The target was an NTF2 fold immunity protein domain-containing protein.

Target sequence: MTETEQTLRQRFTAFLQAMYNWETEANRVDEEEVEKKKTLSWEDFCDKQTELRTPIYKEYVTNRERKNGGPEYTSHGFPPNYDPSKETITEVQITGKKASIFTDRVYAGMNYKREYKYKLVEGRWLLDTIKEQYLPENRDPEKWKSVII

Starting minibinder sequence: MEPELIVYTAIAKKGKSFVRMSVLFARDENGKYLLPYIQISAKKGDDPDFDKIYERLKKRIEKAIKKVQELNK

Co-folded model of the target and the binder:
Amino acid sequence: MTETEQTLRQRFTAFLQAMYNWETEANRVDEEEVEKKKTLSWEDFCDKQTELRTPIYKEYVTNRERKNGGPEYTSHGFPPNYDPSKETITEVQITGKKASIFTDRVYAGMNYKREYKYKLVEGRWLLDTIKEQYLPENRDPEKWKSVII
Amino acid sequence: MEPELIVYTAIAKKGKSFVRMSVLFARDENGKYLLPYIQISAKKGDDPDFDKIYERLKKRIEKAIKKVQELNK
Repeated sequence: MTETEQTLRQRFTAFLQAMYNWETEANRVDEEEVEKKKTLSWEDFCDKQTELRTPIYKEYVTNRERKNGGPEYTSHGFPPNYDPSKETITEVQITGKKASIFTDRVYAGMNYKREYKYKLVEGRWLLDTIKEQYLPENRDPEKWKSVII
Repeated sequence: MEPELIVYTAIAKKGKSFVRMSVLFARDENGKYLLPYIQISAKKGDDPDFDKIYERLKKRIEKAIKKVQELNK
């Protein structure tokens, strides 16, 4: 494995872990402070998530305008959308300043395949686009769809 | 007999604000609906009723969950 591929894999894993840590706490705060105790409004909850997500995006994601996405587009699931224990790298492709990491992913009891597309920007691999494909056991796979990031 | 996925999505939008809630129901090989998986997505705008939009959408999703869970009985 090349040193460049090793760095890309490490940055990918760190991104998943950062998003998982953020999303797990966000889920807890949503359930306890917004829904149960009502000590936090939904508006204030969303503002806080934007604040917490911003440094993650600055470190790991390309800096471009995203109509549907970016740190101010709060998206959290029960269970979390980015769980390192539920995703396994199956292939890494690097061509010049672009790369793709392919994974097998389990979410909601269903099998998915994802492609994380990366760009090398000023010496750092930054995540630009995520594609995913649902793989039903008894049906034809769905076509690749964009994941909002 | 195969698992299948039912997706229930509700969207509320007003001005620049929007909330989307998706509920995913998986059904096991015995036809029983498993516990739902929930995804909430939101973009805050400048609408003063953002909290009301969220609460309205939440009630719709809770009603859908109850209906599906009653099918297991």

All the structures here were predicted by computer, and every outcome was judged from the modelled interface rather than measured.

The first step put glutamate in place of Asp51, in the binder's helix, and the variant was predicted to bind about as well as the starting design. Aspartate had hydrogen bonded to the backbone of target Trp42 and Glu43, close to the negative charge of Glu43. Glutamate kept those bonds and lay against target Ser41 and Trp42, so either acid seemed able to do the job. The starting design remained the baseline.

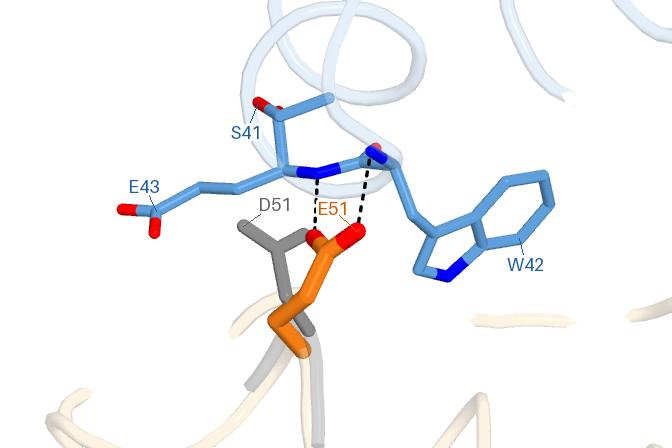
Glutamate (orange) in place of binder Asp51 (gray), with target Ser41, Trp42 and Glu43 in blue. Each close-up shows one of several predicted models, with close polar atoms joined by dashes; some don't hold up in repeat predictions, and the text doesn't count them.

Methionine in place of Phe18, on the binder's second strand, was predicted to preserve affinity. The flexible thioether side chain rested on target Tyr73, as the ring had, suggesting that this contact did not require an aromatic partner. The mutation was not kept.

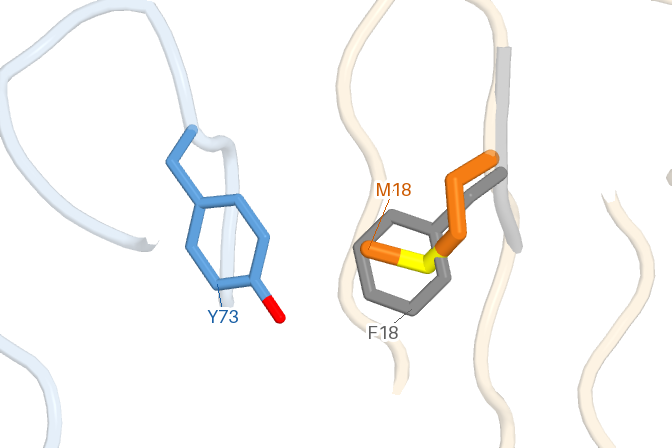
Methionine in place of binder Phe18, beside target Tyr73.

Arginine in place of Gln39, on the third strand, tightened the binder's predicted hold on the target. Glutamine had hydrogen bonded to target Ser75 and Asn81. Arginine formed a salt bridge with target Glu23, hydrogen bonded to Ser75, Tyr107 and the backbone of Ser75 and Pro79, and lay along His76 and Asn81. Nearby, packing against target Phe78 passed from binder Ile38 to Tyr37. A long side chain ending in a positively charged hydrogen-bond donor probably suited this cluster of oxygen atoms. This design became the baseline.

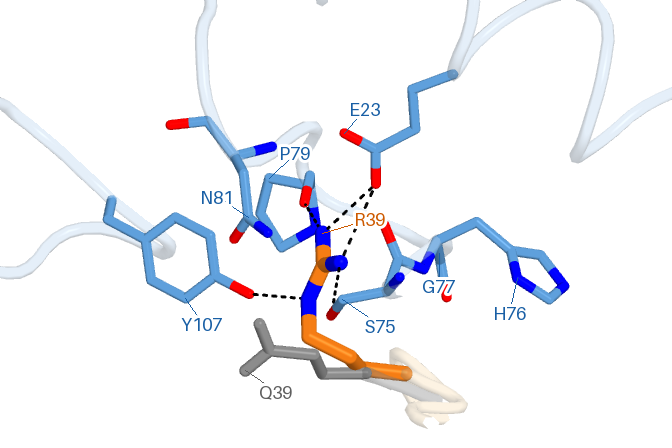
Arginine in place of binder Gln39, among target Glu23, Ser75, His76, Pro79, Asn81 and Tyr107.

With tyrosine in place of Phe18, computed binding was maintained. The ring still leaned on target Tyr73, and the added hydroxyl found no lasting partner across the interface. The baseline kept its phenylalanine.

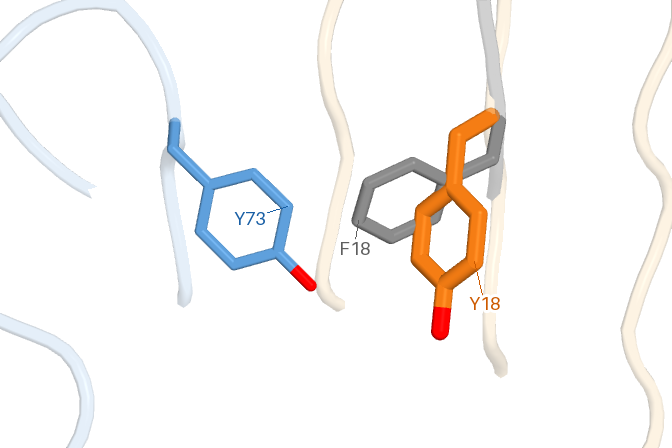
Tyrosine in place of binder Phe18, next to target Tyr73.

For tyrosine in place of Phe50, in the helix, the prediction was that binding held steady. Both rings sat against target Trp42, Glu43 and Cys46. The patch apparently accommodated a hydroxyl without making use of it, and the baseline was unchanged.

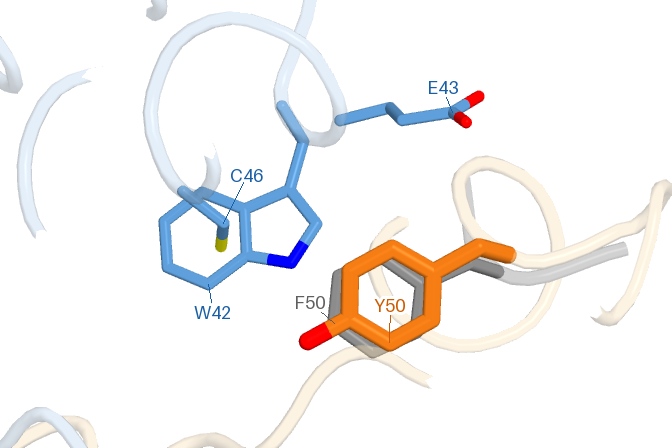
Tyrosine in place of binder Phe50, with target Trp42, Glu43 and Cys46.

The variant with isoleucine in place of Ala42, on the third strand, was predicted to bind far worse. It kept alanine's backbone pairing with target Thr74 and added contacts with target Trp42 and Cys46. In the binder's helix, however, Phe50 lost contact with target Glu43, and Asp51 lost its hydrogen bond to the backbone of target Trp42. The branched side chain may have crowded a spot that the helix needed to approach, and relief of the charge repulsion at Asp51 did not compensate. Alanine stayed.

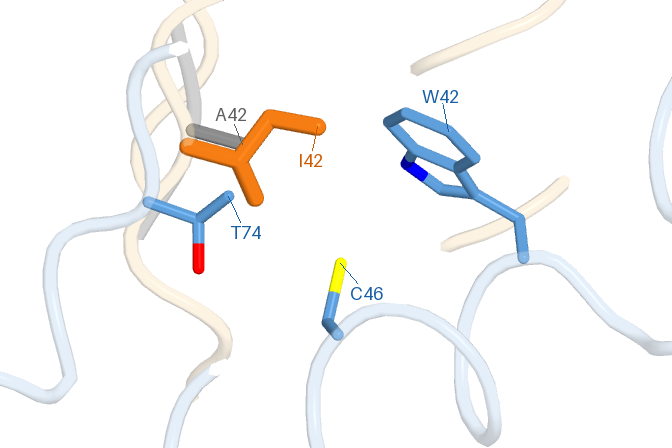
Isoleucine in place of binder Ala42, with target Trp42, Cys46 and Thr74.

When tryptophan was put in place of Lys44, in the loop after the third strand, the binder was expected to bind about equally well. Lysine had formed salt bridges with target Glu43 and Asp47, whereas tryptophan made no persistent contact, and the binder adopted a different pose. The contacts did not explain why losing those charge pairs cost so little. The mutation was set aside.

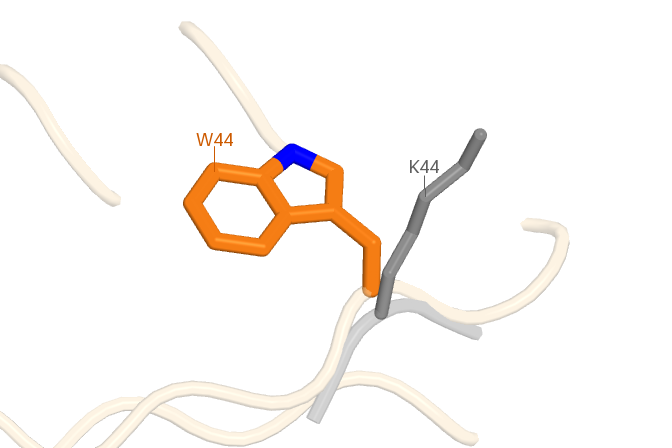
Tryptophan in place of binder Lys44, with the old binder laid onto the new pose and no target residue near enough to draw.

Valine in place of Ile40, on the third strand, was predicted to preserve the baseline's affinity. Like isoleucine, it nestled against target Trp42 and His76 and paired with the backbone of His76. Valine is a carbon smaller but also hydrophobic and beta-branched, which seemed sufficient. The baseline retained isoleucine.

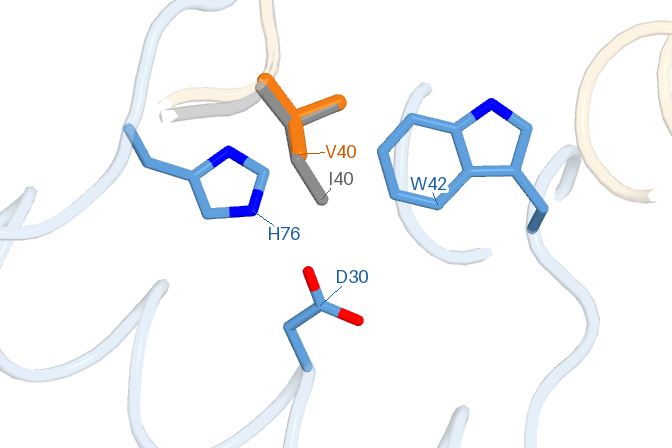
Valine in place of binder Ile40, with target Asp30, Trp42 and His76.

Tryptophan in place of Tyr54, in the helix, left the modelled grip on the target looser. Tyrosine had hydrogen bonded to target Glu35 and touched Trp42, while tryptophan only rested against Glu35. Binder Asp51 also lost its bonds to the target backbone, and binder Phe50 its contact with target Glu43, although Arg39 gained a bond to target Asn81. The larger ring probably unsettled the seating of the helix, and it was dropped.

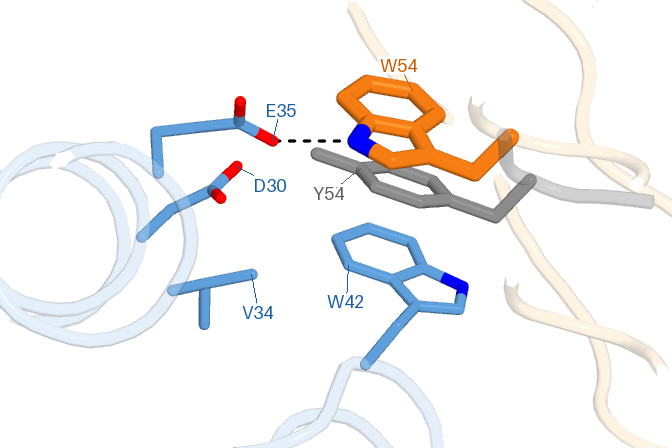
Tryptophan in place of binder Tyr54, with target Asp30, Val34, Glu35 and Trp42.

With leucine in place of Ala42, predicted binding was reduced. Leucine kept the backbone pairing with target Thr74 and reached Cys46, but the pose shifted and binder Phe50 again came away from target Glu43. Both larger residues tried here had added contacts of their own and still fared worse, which suggested room for little more than a methyl group. The baseline stood.

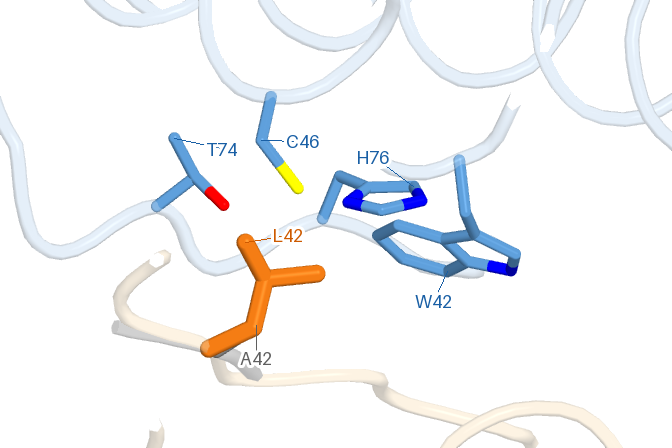
Leucine in place of binder Ala42, with target Trp42, Cys46, Thr74 and His76.

For proline in place of Ile40, the computed verdict was that binding deteriorated sharply. The binder could not be placed reliably on the target, so there were no new contacts to interpret. Proline lacks an amide hydrogen and fits poorly within a strand, so it plausibly disrupted the backbone pairing that isoleucine had made with target His76. It was discarded.

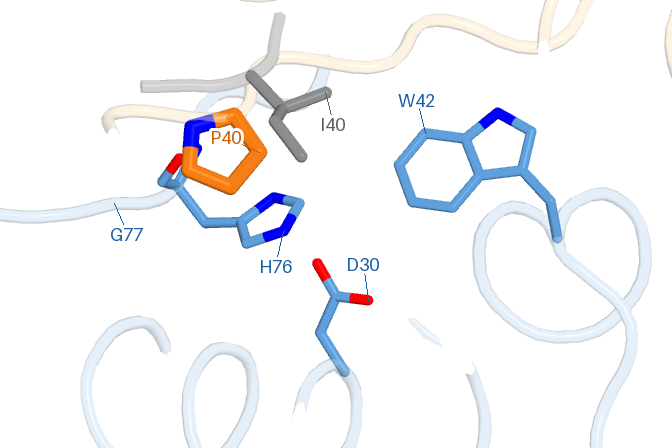
Proline in place of binder Ile40, laid onto the earlier design's pose, with target Asp30, Trp42, His76 and Gly77.

In the variant with arginine in place of Tyr54, the interface was predicted to bind better. Arginine preserved the contact with target Trp42 and exchanged tyrosine's hydrogen bond to Glu35 for salt bridges with target Asp30 and Glu35. Its slender stem and charged tip probably matched this acidic patch better than either ring had. Elsewhere, binder Pro3 met target Met110 and binder Arg39 bonded to target Asn81, while binder Glu55 came near the like charge of target Glu35. The design carrying Arg39 and Arg54 became the baseline.

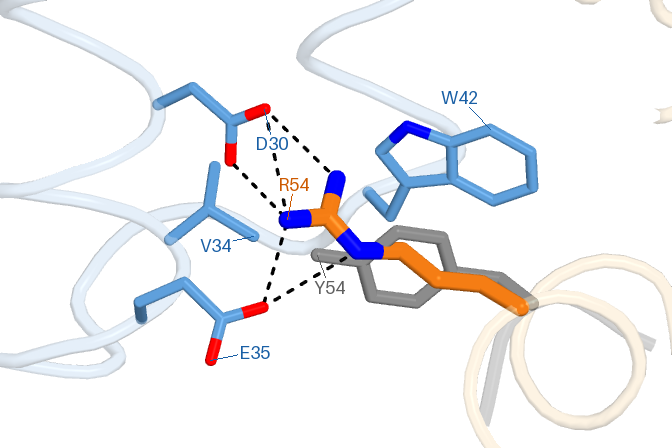
Arginine in place of binder Tyr54, with target Asp30, Val34, Glu35 and Trp42.

When serine went in place of Ile40, the binder was expected to bind worse. The backbone bond to target His76 survived, but the small polar side chain gave up the packing against target Trp42 and His76. The pose moved, and hydrogen bonds were lost from binder Arg39 to the backbone of target Ser75 and from the binder's Ala42 backbone to target Thr74. Hydrophobic bulk here seemed to steady the neighbouring residues too, and serine was not adopted.

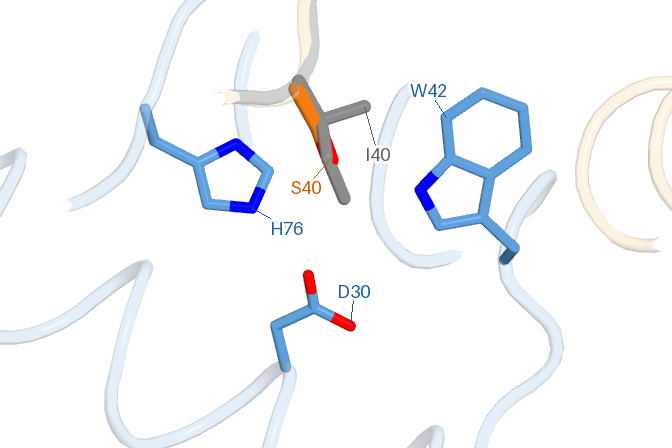
Serine in place of binder Ile40, with target Asp30, Trp42 and His76.

Methionine in place of Ile40 was predicted to reduce affinity greatly compared with the baseline. It touched target Trp42 and kept the backbone bond to His76, but no longer packed against that histidine. The binder shifted, losing the same neighbouring hydrogen bonds as with serine, along with the bond from Arg39 to the side chain of target Ser75. Hydrophobicity alone therefore appeared insufficient, and the compact, branched shape shared by isoleucine and valine probably mattered. Isoleucine stayed.

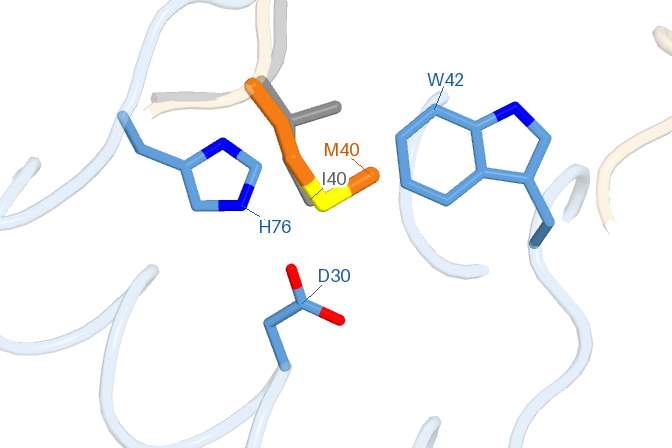
Methionine in place of binder Ile40, with target Asp30, Trp42 and His76.

Alanine in place of Glu55, in the helix, left the predicted hold about as it was. The mutation removed a negative charge near target Glu35, and alanine made no regular contact of its own. Any repulsion had perhaps been mild, as it often is between mobile surface side chains. The baseline kept Glu55.

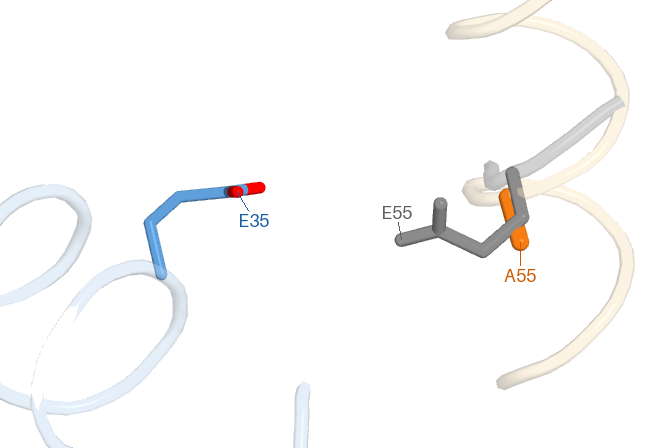
Alanine in place of binder Glu55, near target Glu35.

With glutamate in place of Arg39, modelled binding was weakened. Glutamate hydrogen bonded to target Ser75 and Asn81, much as the original glutamine had, but lost the salt bridge to target Glu23 and the bonds to Tyr107 and the target backbone. Binder Tyr37 also parted from target Phe78, while binder Leu5 picked up target Tyr134. The result supported the idea that arginine's reach and positive charge were valuable here, and it was retained.

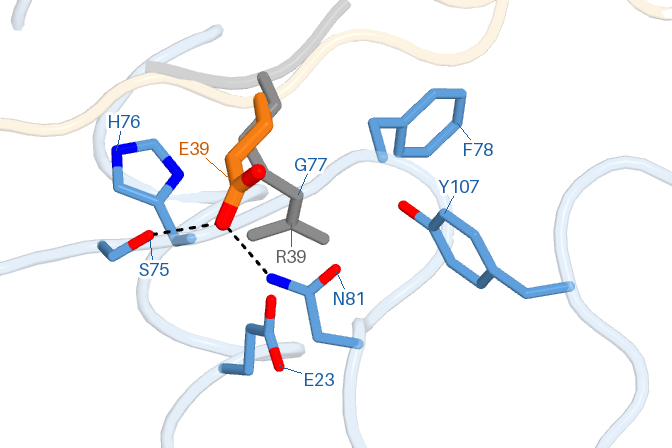
Glutamate in place of binder Arg39, among target Glu23, Ser75, Gly77, Asn81 and Tyr107.

For leucine in place of Glu4, in a loop near the binder's amino terminus, predicted binding held steady. Neither residue engaged the target consistently, and the loss of the bond between binder Arg39 and target Asn81 had no evident cost. The step left the baseline unchanged.

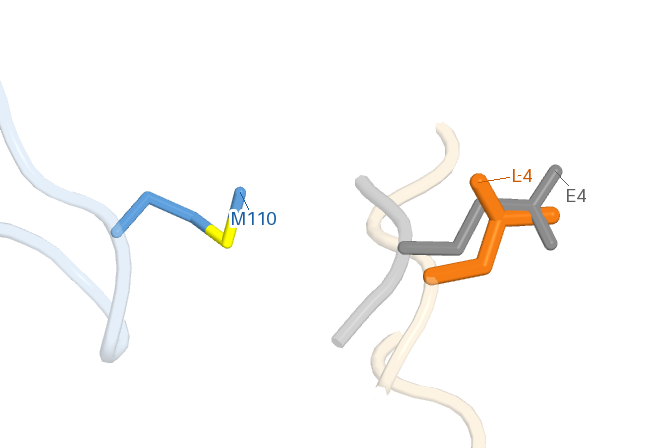
Leucine in place of binder Glu4, with target Met110.

The variant with valine in place of Phe18 bound no differently in the prediction. Valine no longer reached target Tyr73, but binder Lys43 now lay against that ring. Either the lysine compensated or the original contact had contributed little. Valine was not carried forward.

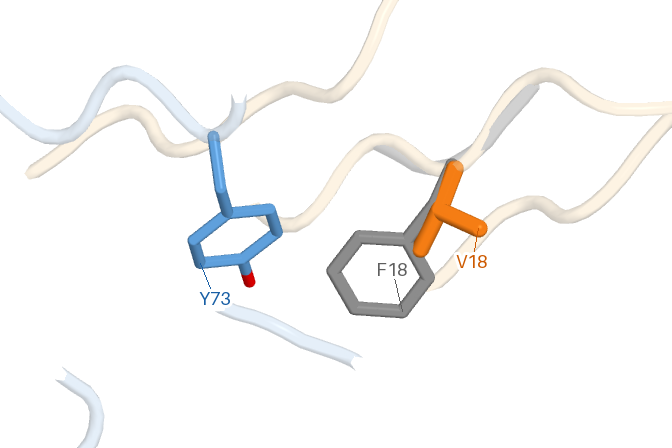
Valine in place of binder Phe18, with target Tyr73.

When alanine was put in place of Pro36, on the third strand, the binder was predicted to bind better. Proline had made no stable contact, and alanine only grazed target Phe78, Pro79 and Ala108. Around it, binder Tyr37 traded target Phe78 and Pro79 for Tyr107, and binder Leu24 took over from Pro3 against target Met110. Removing proline's backbone constraint may have let the strand settle more comfortably, though the contacts alone did not establish the cause. The mutation was kept.

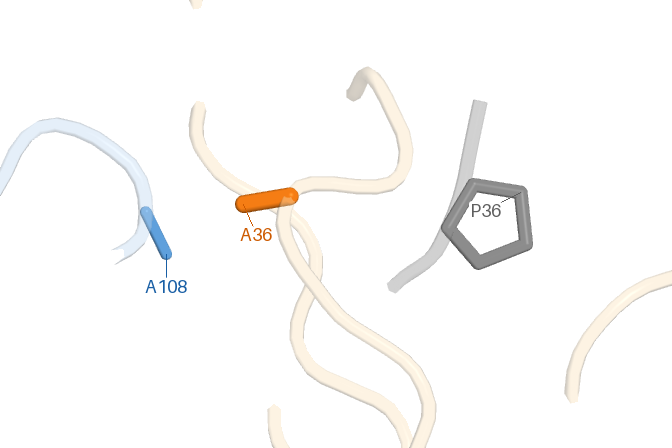
Alanine in place of binder Pro36, with the old binder laid onto the new pose and target Ala108 shown.

The best design thus carried Ala36, Arg39 and Arg54. Its interface was modelled with confidence, and it was predicted to bind far better than the starting design.

Final sequence: MEPELIVYTAIAKKGKSFVRMSVLFARDENGKYLLAYIRISAKKGDDPDFDKIRERLKKRIEKAIKKVQELNK

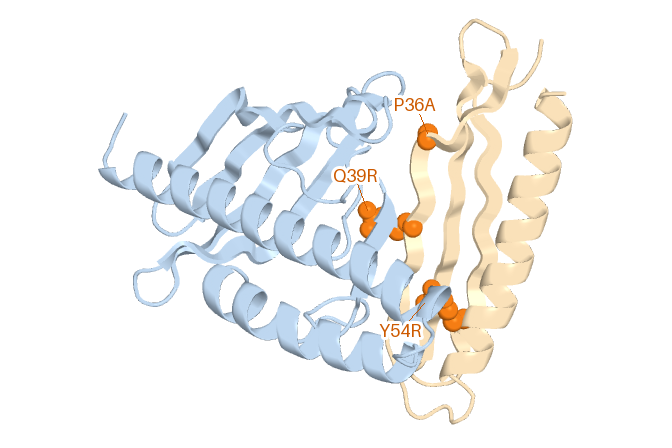
The whole final complex, with the target in pale blue, the binder in pale orange and the side chains that differ from the start as orange spheres.

Overall, the predictions favored a binder whose third strand paired with the target backbone, through binder Ile38, Ile40 and Ala42 against target Phe78, His76 and Thr74. On that strand they preferred alanine to proline at position 36, arginine at 39 to reach target Glu23 and nearby hydrogen-bond acceptors, isoleucine or valine at 40 against target Trp42 and His76, and a small alanine at 42. In the binder's helix they favored arginine at 54, facing target Asp30 and Glu35, and accepted phenylalanine or tyrosine at 50 and either acid at 51, beside target Trp42 and Glu43. Binder positions 4, 18, 44 and 55 tolerated the mutations tried without benefiting. The predictions argued against an acid at 39, proline, serine or methionine at 40, bulky aliphatic side chains at 42 and tryptophan at 54.